The surface covered by this antibody Fv was made largely of loops, flanked by strands and a short helix, and it mixed exposed aromatic and aliphatic side chains with charged ones. It belonged to a helix-turn-helix DNA binding domain protein from unclassified Caudoviricetes.

Target sequence: MNDEVRVPVAPYCDYCNREAFYRVKLTSDCDSWANLCGLHYRTIKNAQWRPFKRIIVLNEDGTDKIRMDPDYDL

Starting Fv: VH: QVQLQQPGAELVKPGASVKLSCKASGYTYDNYLMNWVKQRPGQGLEWIGNVFPAAGEINYNEKFKNKATLTVDTSSSTAYMQLSSLTSDDSAFYYCVRYEPPFSWYWGQGTLVTVSA VL: EIVMTQAAPSVPVTPGESVSISCRSSKSLSKSYDDNKLNWFLQRPGQSPQLLIYRASNRYSGVPDRFSGSGSETAFTLRTSRVEAEDVGVYYCMQNFQGPRTFGSGTKLELK

Computed backbone of the complex, before any changes:
Amino acid sequence: MNDEVRVPVAPYCDYCNREAFYRVKLTSDCDSWANLCGLHYRTIKNAQWRPFKRIIVLNEDGTDKIRMDPDYDL
Amino acid sequence: QVQLQQPGAELVKPGASVKLSCKASGYTYDNYLMNWVKQRPGQGLEWIGNVFPAAGEINYNEKFKNKATLTVDTSSSTAYMQLSSLTSDDSAFYYCVRYEPPFSWYWGQGTLVTVSA
Amino acid sequence: EIVMTQAAPSVPVTPGESVSISCRSSKSLSKSYDDNKLNWFLQRPGQSPQLLIYRASNRYSGVPDRFSGSGSETAFTLRTSRVEAEDVGVYYCMQNFQGPRTFGSGTKLELK
């Protein structure tokens, strides 16, 4: 099931130092969720076929921060 | 589950180059990063760089960018590090270290490179 | 680059003692909530390093529960209770927060 996760600060991608936009379950292990930037989400084979959550960053007032995934068109 | 096989030792002369190998066997997981780490005998650990084959990405520690060249042959599941212009400062153990995000780290047994005149 | 400092180069221990090993980073290793990107490795004599603790406090599969990790941001501690002979070796902290990846200088745990 695809869900959202809300955090006060975007984590770094687990593969690079870019902001993460997705959490993806890379294995069937409990707690095997990786944080992926848009680039690695779209270039790592099988990532888009796995259960994932969108990472939503919150403003201090609790509203959703607008973020643009720079790799959306990849 | 994954096993990393490295040659035990390499004896080389100053000024030469050596190409170290790291063959992965057993379970395979394509979205790994292959790191290389230097350890002088009785000393600490230095990160050299890594390769991310699934994305074609290579990252070097600035200290090693003119010393080491990292490659991967995905068809043979073998990572390589070439060390150039060898000096006695390059005598060390060199480990391949496989990182499978978000938390799995696997070390090869290391290759002892000895640079001797 | 992030400097990792292990102030104690060695710690002599008697079997059965509890011991703590410290590691400090020059920069916070957490960007978001509780994701401290700090690992602890043990290198036993004649062996390559092996993972003990990931993300500061999580015990890797197969690691005895007498090992624990704590700390956050810039200050981290590895503790082992009831030290056994197999715990002898050099303990390294390593940051996986940003490139270049860096290690502490190591703390050797040795029997008295």

All structures and binding outcomes here were computed predictions, and none was measured. Residues are numbered sequentially along each chain; H: and L: mark the antibody's heavy and light chains, and target residues have no prefix.

In the starting complex, the heavy chain gathered around Y15, H40 and I44, while CDR-L1 lay along the stretch from V7 to D14. Each design was made from the best one so far, called the parent sequence, and compared with it.

H:F52Y, in CDR-H2, gave a poorer predicted binder and was discarded. The phenylalanine had rested against Y15, H40 and I44, whereas the tyrosine design could not be placed reliably on the target. The added hydroxyl may have lacked room or a hydrogen-bond partner among those side chains.

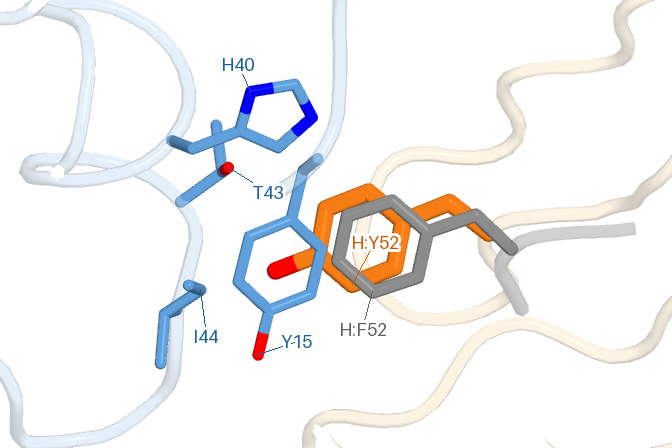
H:F52Y beside Y15, H40, T43 and I44, with the old side chain in gray, the new one in orange and target residues in blue. Throughout, dashed lines are the polar contacts of just the one model drawn; the discussion ignores those that don't recur across predictions.

With L:S32K, in CDR-L1, predicted binding was weaker, and serine stayed. It had hydrogen-bonded to the backbone of V9 and touched P11. No dependable binding geometry emerged for lysine, which was perhaps too long for a position so near the target's main chain.

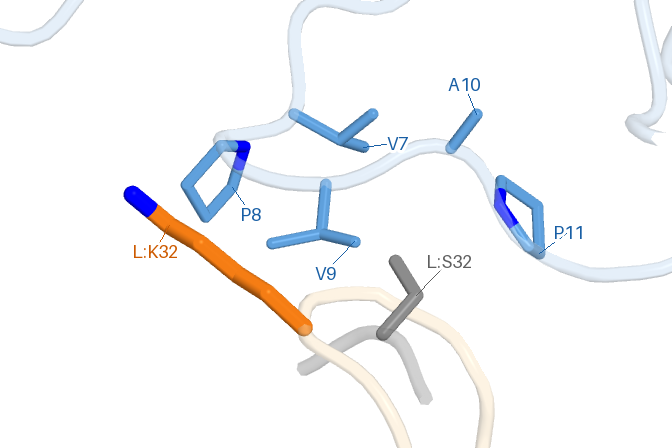
L:S32K laid onto the parent's pose, near V7, P8, V9, A10 and P11.

The combination H:F52Q + H:A54S + H:F103N was less likely to bind, by the model, and was dropped. It put polar amides in place of two rings, one against Y15, H40 and I44 and the other, in CDR-H3, against target S32. H:A54 had only grazed T43. The new complex was too uncertain to read, and although lost nonpolar packing was a plausible cause, no single replacement could be blamed.

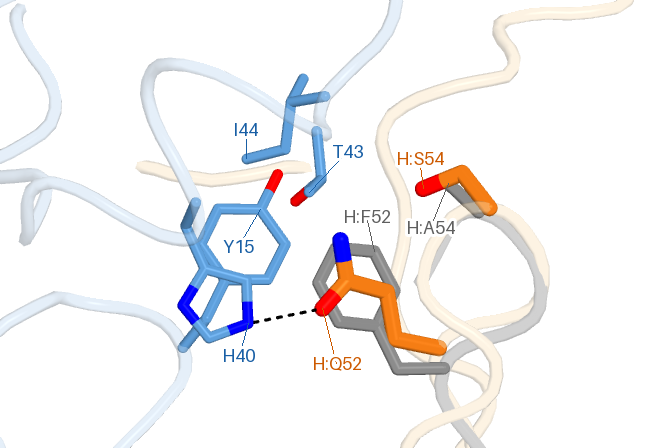
H:F52Q and H:A54S with Y15, H40, T43 and I44.

Predicted affinity was lower for L:S32D + L:K37Y, leaving the parent sequence unchanged. These CDR-L1 replacements removed the serine bonded to the V9 backbone and the lysine that formed a salt bridge with D14, and the model found no convincing arrangement. A more negative loop may have been ill suited to the neighborhood of D14.

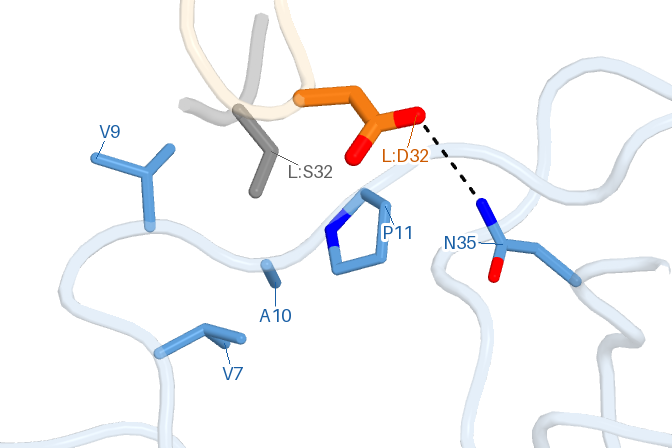
L:S32D with V7, V9, A10, P11 and N35.

H:L33W, in CDR-H1, weakened predicted binding and was not kept. Leucine had shared the packing around Y15 with H:F52 and H:P101. With tryptophan the antibody's placement became doubtful, possibly because the broad indole crowded that cluster.

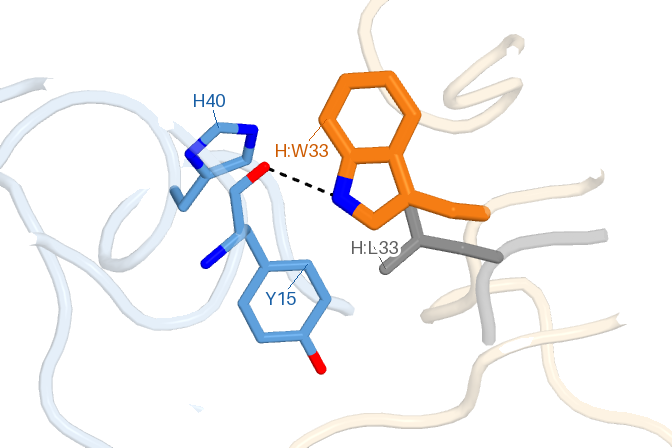
H:L33W next to Y15 and H40.

H:Y29F + L:G99L made a far better predicted binder. In CDR-L3, glycine had hardly reached N17, while leucine packed against it and formed a hydrogen bond to it through its own backbone. In CDR-H1, tyrosine had touched L26, but phenylalanine kept no stable contact.

The antibody also shifted, bringing H:D30 and H:N31 against K45 and H:F52 against T43. Leucine offers more surface and less backbone freedom than glycine and may have steadied its loop, but the two replacements were not tested separately. Both entered the parent sequence.

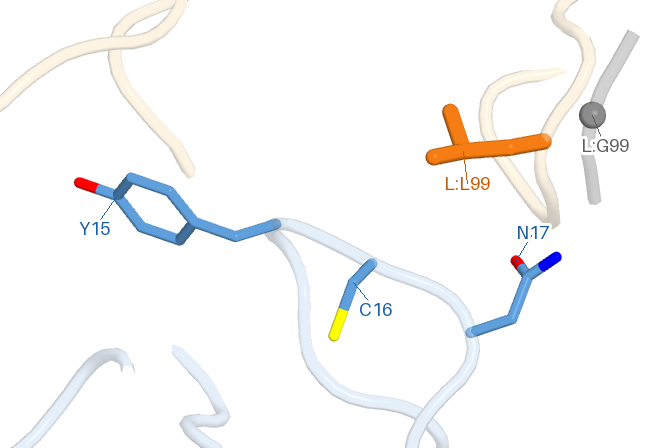
L:G99L with Y15, C16 and N17.

After L:F97L, in CDR-L3, predicted affinity was about the same. Leucine lay against Y12 as phenylalanine had, although L:K31 lost its hydrogen bond to the A10 backbone. An aliphatic side chain apparently served this contact as well as a ring. The parent sequence kept phenylalanine.

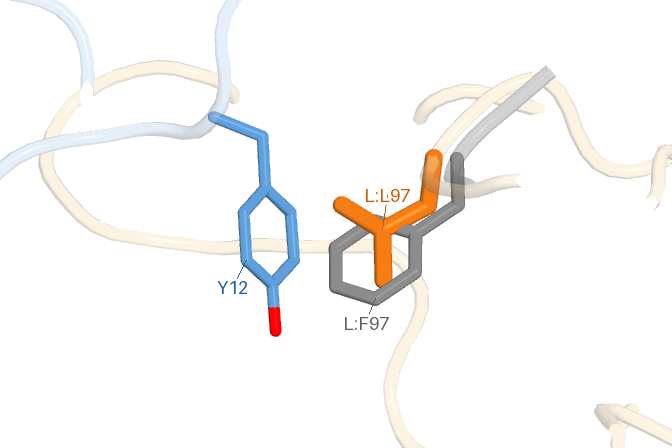
L:F97L beside Y12.

The design carrying L:S32Y was far less likely to bind, by the model, and was set aside. Serine had fitted against V9, A10 and P11 while bonding to the V9 backbone. Tyrosine lay on V7 and P8 instead, and its neighbor L:Y33 lost its hold on P11 and N35. Together with the lysine result, this suggested that a small side chain let the loop sit close to the target.

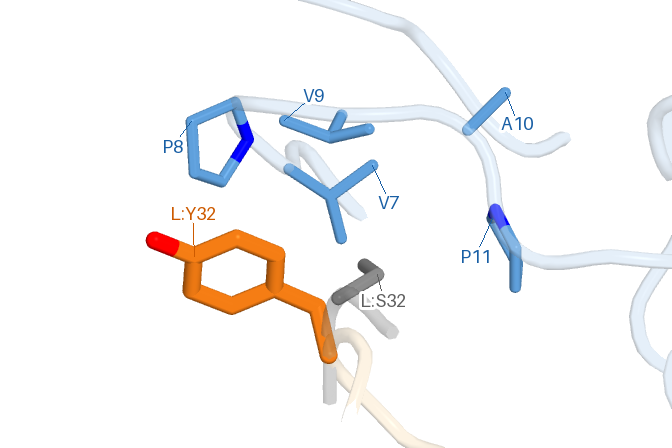
L:S32Y along V7, P8, V9, A10 and P11.

Predicted binding was much weaker with L:K31L, also in CDR-L1, so lysine remained. It had hydrogen-bonded to the A10 backbone and lain across P11 and Y12; leucine retained only P11. The bond from L:S32 to V9 and the salt bridge from H:D30 to K45 also disappeared, though L:Q98 now met Y12. The position seemed to need reach and a polar tip, which a short, branched hydrocarbon could not supply.

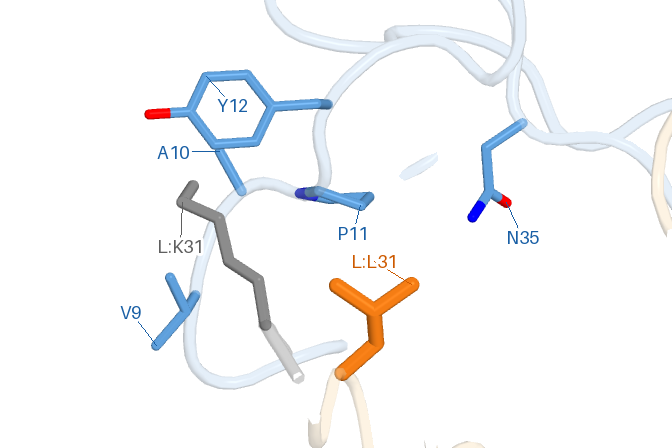
L:K31L with V9, A10, P11, Y12 and N35.

H:A54L + L:Y33E produced a much poorer predicted binder, and neither replacement was retained. Leucine extended alanine's marginal contact with T43 into packing on T43, I44 and K45. Glutamate, however, merely brushed R6 and V7, where tyrosine had covered V5, V7, P11, R23 and N35 and hydrogen-bonded to N35. Trading that ring for a carboxylate over a partly nonpolar patch was the likelier cause, although leucine's effect was not isolated.

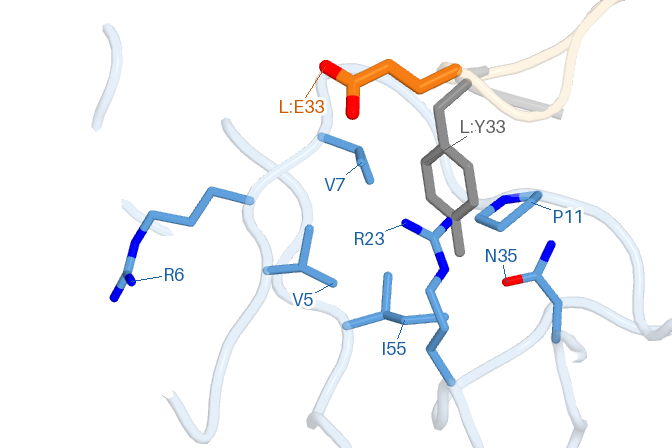
L:Y33E with V5, R6, V7, P11, R23, N35 and I55.

For H:F29Y + H:F103Y + L:K31R, predicted affinity was higher. The restored H:Y29 touched T27, and H:Y103 exchanged packing on target S32 for packing on D31 and a hydrogen bond to D29. Arginine preserved lysine's contacts with A10, P11 and Y12, adding a hydrogen bond to Y12 and a salt bridge with E19.

A guanidinium group can serve several acceptors at once, which plausibly suited this site, but the gain belonged to the three replacements together. The design became the parent sequence.

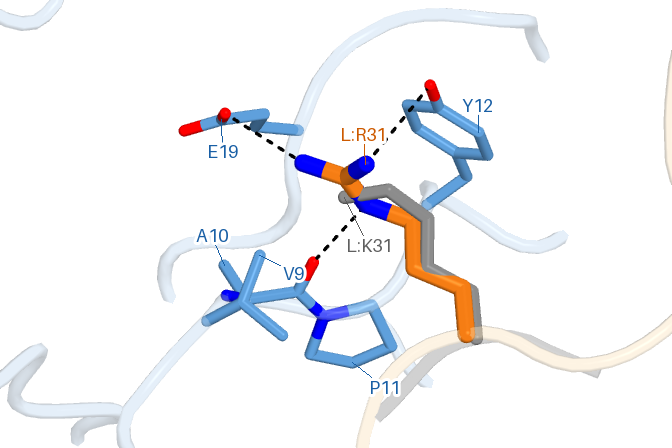
L:K31R with V9, A10, P11, Y12 and E19.

L:Y33R sharply lowered predicted affinity and was rejected. Arginine made no lasting contact in place of tyrosine's broad footprint on V5, V7, P11, R23 and N35. Hydrogen bonds from L:S32, H:N31 and H:Y103 were lost as well. A flexible cation probably matched the valines and proline poorly, and R23 may have repelled it.

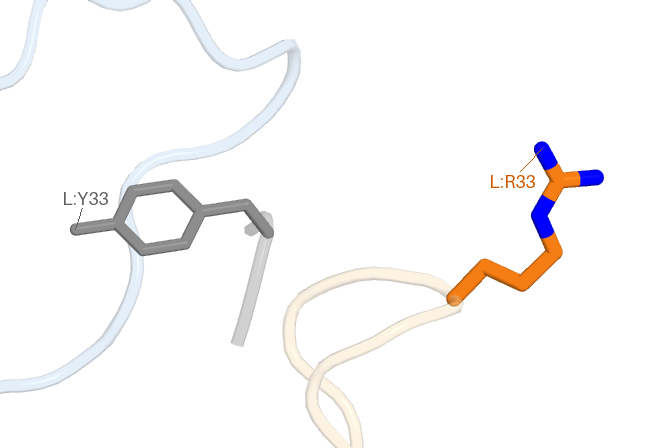
L:Y33R with the parent laid onto the new pose and no target residue near enough to draw.

With H:Y29E + H:L33F + H:P101R, the antibody was much less likely to bind, by the model, and the parent sequence stood. Glutamate gave up the contact with T27, while phenylalanine stayed on Y15. In CDR-H3, arginine kept proline's contact with Y15 and added packing on A34, a salt bridge with D14 and a hydrogen bond to the W33 backbone.

Meanwhile H:N31 lost its hydrogen bonds with Y15 and K45 and its packing on I44. The new interactions may have come at the price of unseating CDR-H1, though which replacement was responsible remained unclear.

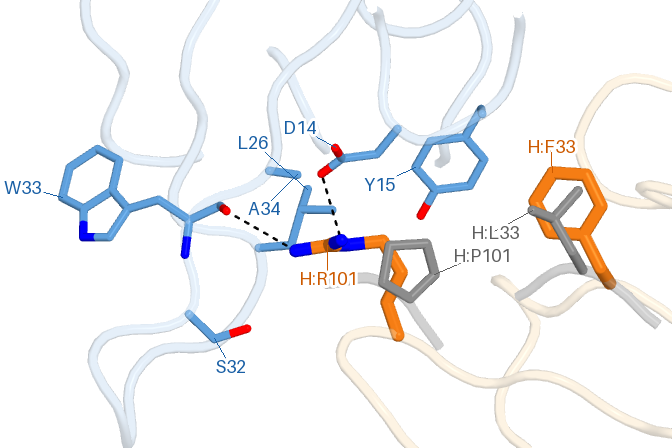
H:P101R and H:L33F among D14, Y15, L26, S32, W33 and A34.

L:R31Y left predicted binding essentially unchanged and was not adopted. Tyrosine lacked arginine's salt bridge with E19 and bond to A10, but it lay on A10 and P11 and hydrogen-bonded to the Y12 backbone. Elsewhere, L:Y54 and L:R55 gained polar contacts with target D31, while others with K45 and V9 lapsed. These changes may have balanced, and tyrosine, unlike leucine, still offered length and a polar end.

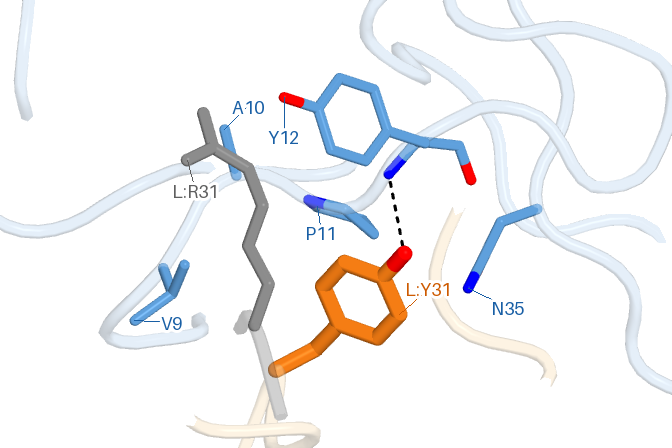
L:R31Y near V9, A10, P11, Y12 and N35, with the parent laid onto the new pose.

L:S32Y + L:Y33P + L:L99G yielded a far poorer predicted binder and went no further. The old residues had hydrogen-bonded to V9, N35 and N17, respectively, and no trustworthy complex was predicted without them. L:S32Y had already been unfavorable alone. Losing the L:Y33 ring to proline and loosening CDR-L3 with glycine might have added to the cost, but their shares could not be separated.

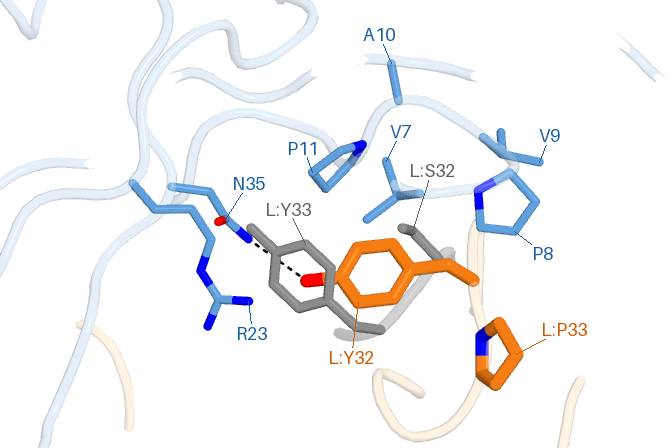
L:S32Y and L:Y33P with V7, P8, V9, A10, P11, R23 and N35.

Predicted binding was stronger with H:A54P, in CDR-H2, and the replacement was kept. Alanine had scarcely met T43, whereas proline rested against K45. L:R31 gained contact with V9, and H:D30 lost its salt bridge with K45. Proline's compact ring may have stiffened the loop while meeting the lysine's hydrocarbon stem, though the contacts alone did not fully explain the gain.

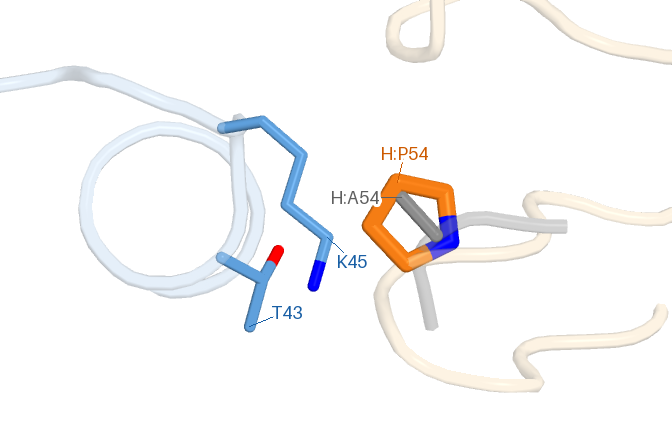
H:A54P beside T43 and K45.

That design was the best overall, a far better predicted binder than the starting Fv, with a confidently modelled interface. It differed from the start by H:A54P + H:F103Y + L:K31R + L:G99L.

Final Fv: VH: QVQLQQPGAELVKPGASVKLSCKASGYTYDNYLMNWVKQRPGQGLEWIGNVFPPAGEINYNEKFKNKATLTVDTSSSTAYMQLSSLTSDDSAFYYCVRYEPPYSWYWGQGTLVTVSA VL: EIVMTQAAPSVPVTPGESVSISCRSSKSLSRSYDDNKLNWFLQRPGQSPQLLIYRASNRYSGVPDRFSGSGSETAFTLRTSRVEAEDVGVYYCMQNFQLPRTFGSGTKLELK

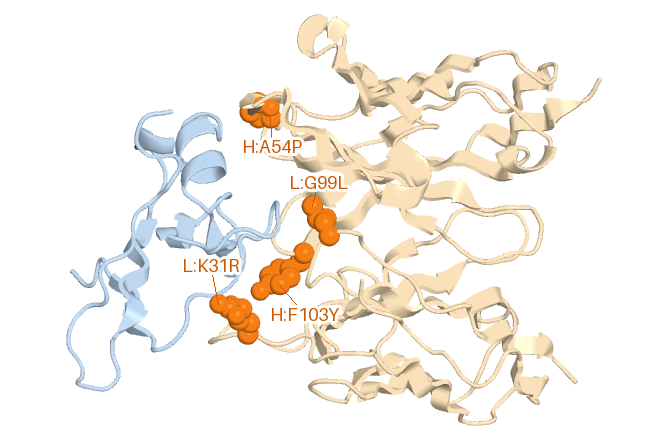
The whole final complex, with the target in pale blue, the binder in pale orange and side chains that differ from the start as orange spheres.

Against this target, the predictions favored a closely fitted CDR-L1. That meant a long side chain with a hydrogen-bonding tip at L:31, a small serine at L:32 against the V9 backbone, and tyrosine at L:33 across V5, V7, P11, R23 and N35, with L:K37 facing D14. In CDR-L3, phenylalanine or leucine served at L:97 against Y12, and the best designs carried leucine at L:99 beside N17.

On the heavy chain, they favored nonpolar packing around Y15 by H:L33, H:F52 and H:P101, hydrogen bonds from H:N31 to Y15 and K45, and proline at H:54. They disfavored long or bulky residues at L:32, charge at L:33, leucine at L:31, tryptophan at H:33 and an added hydroxyl at H:52. New contacts tended not to help when the established ones of L:Y33 or H:N31 were lost.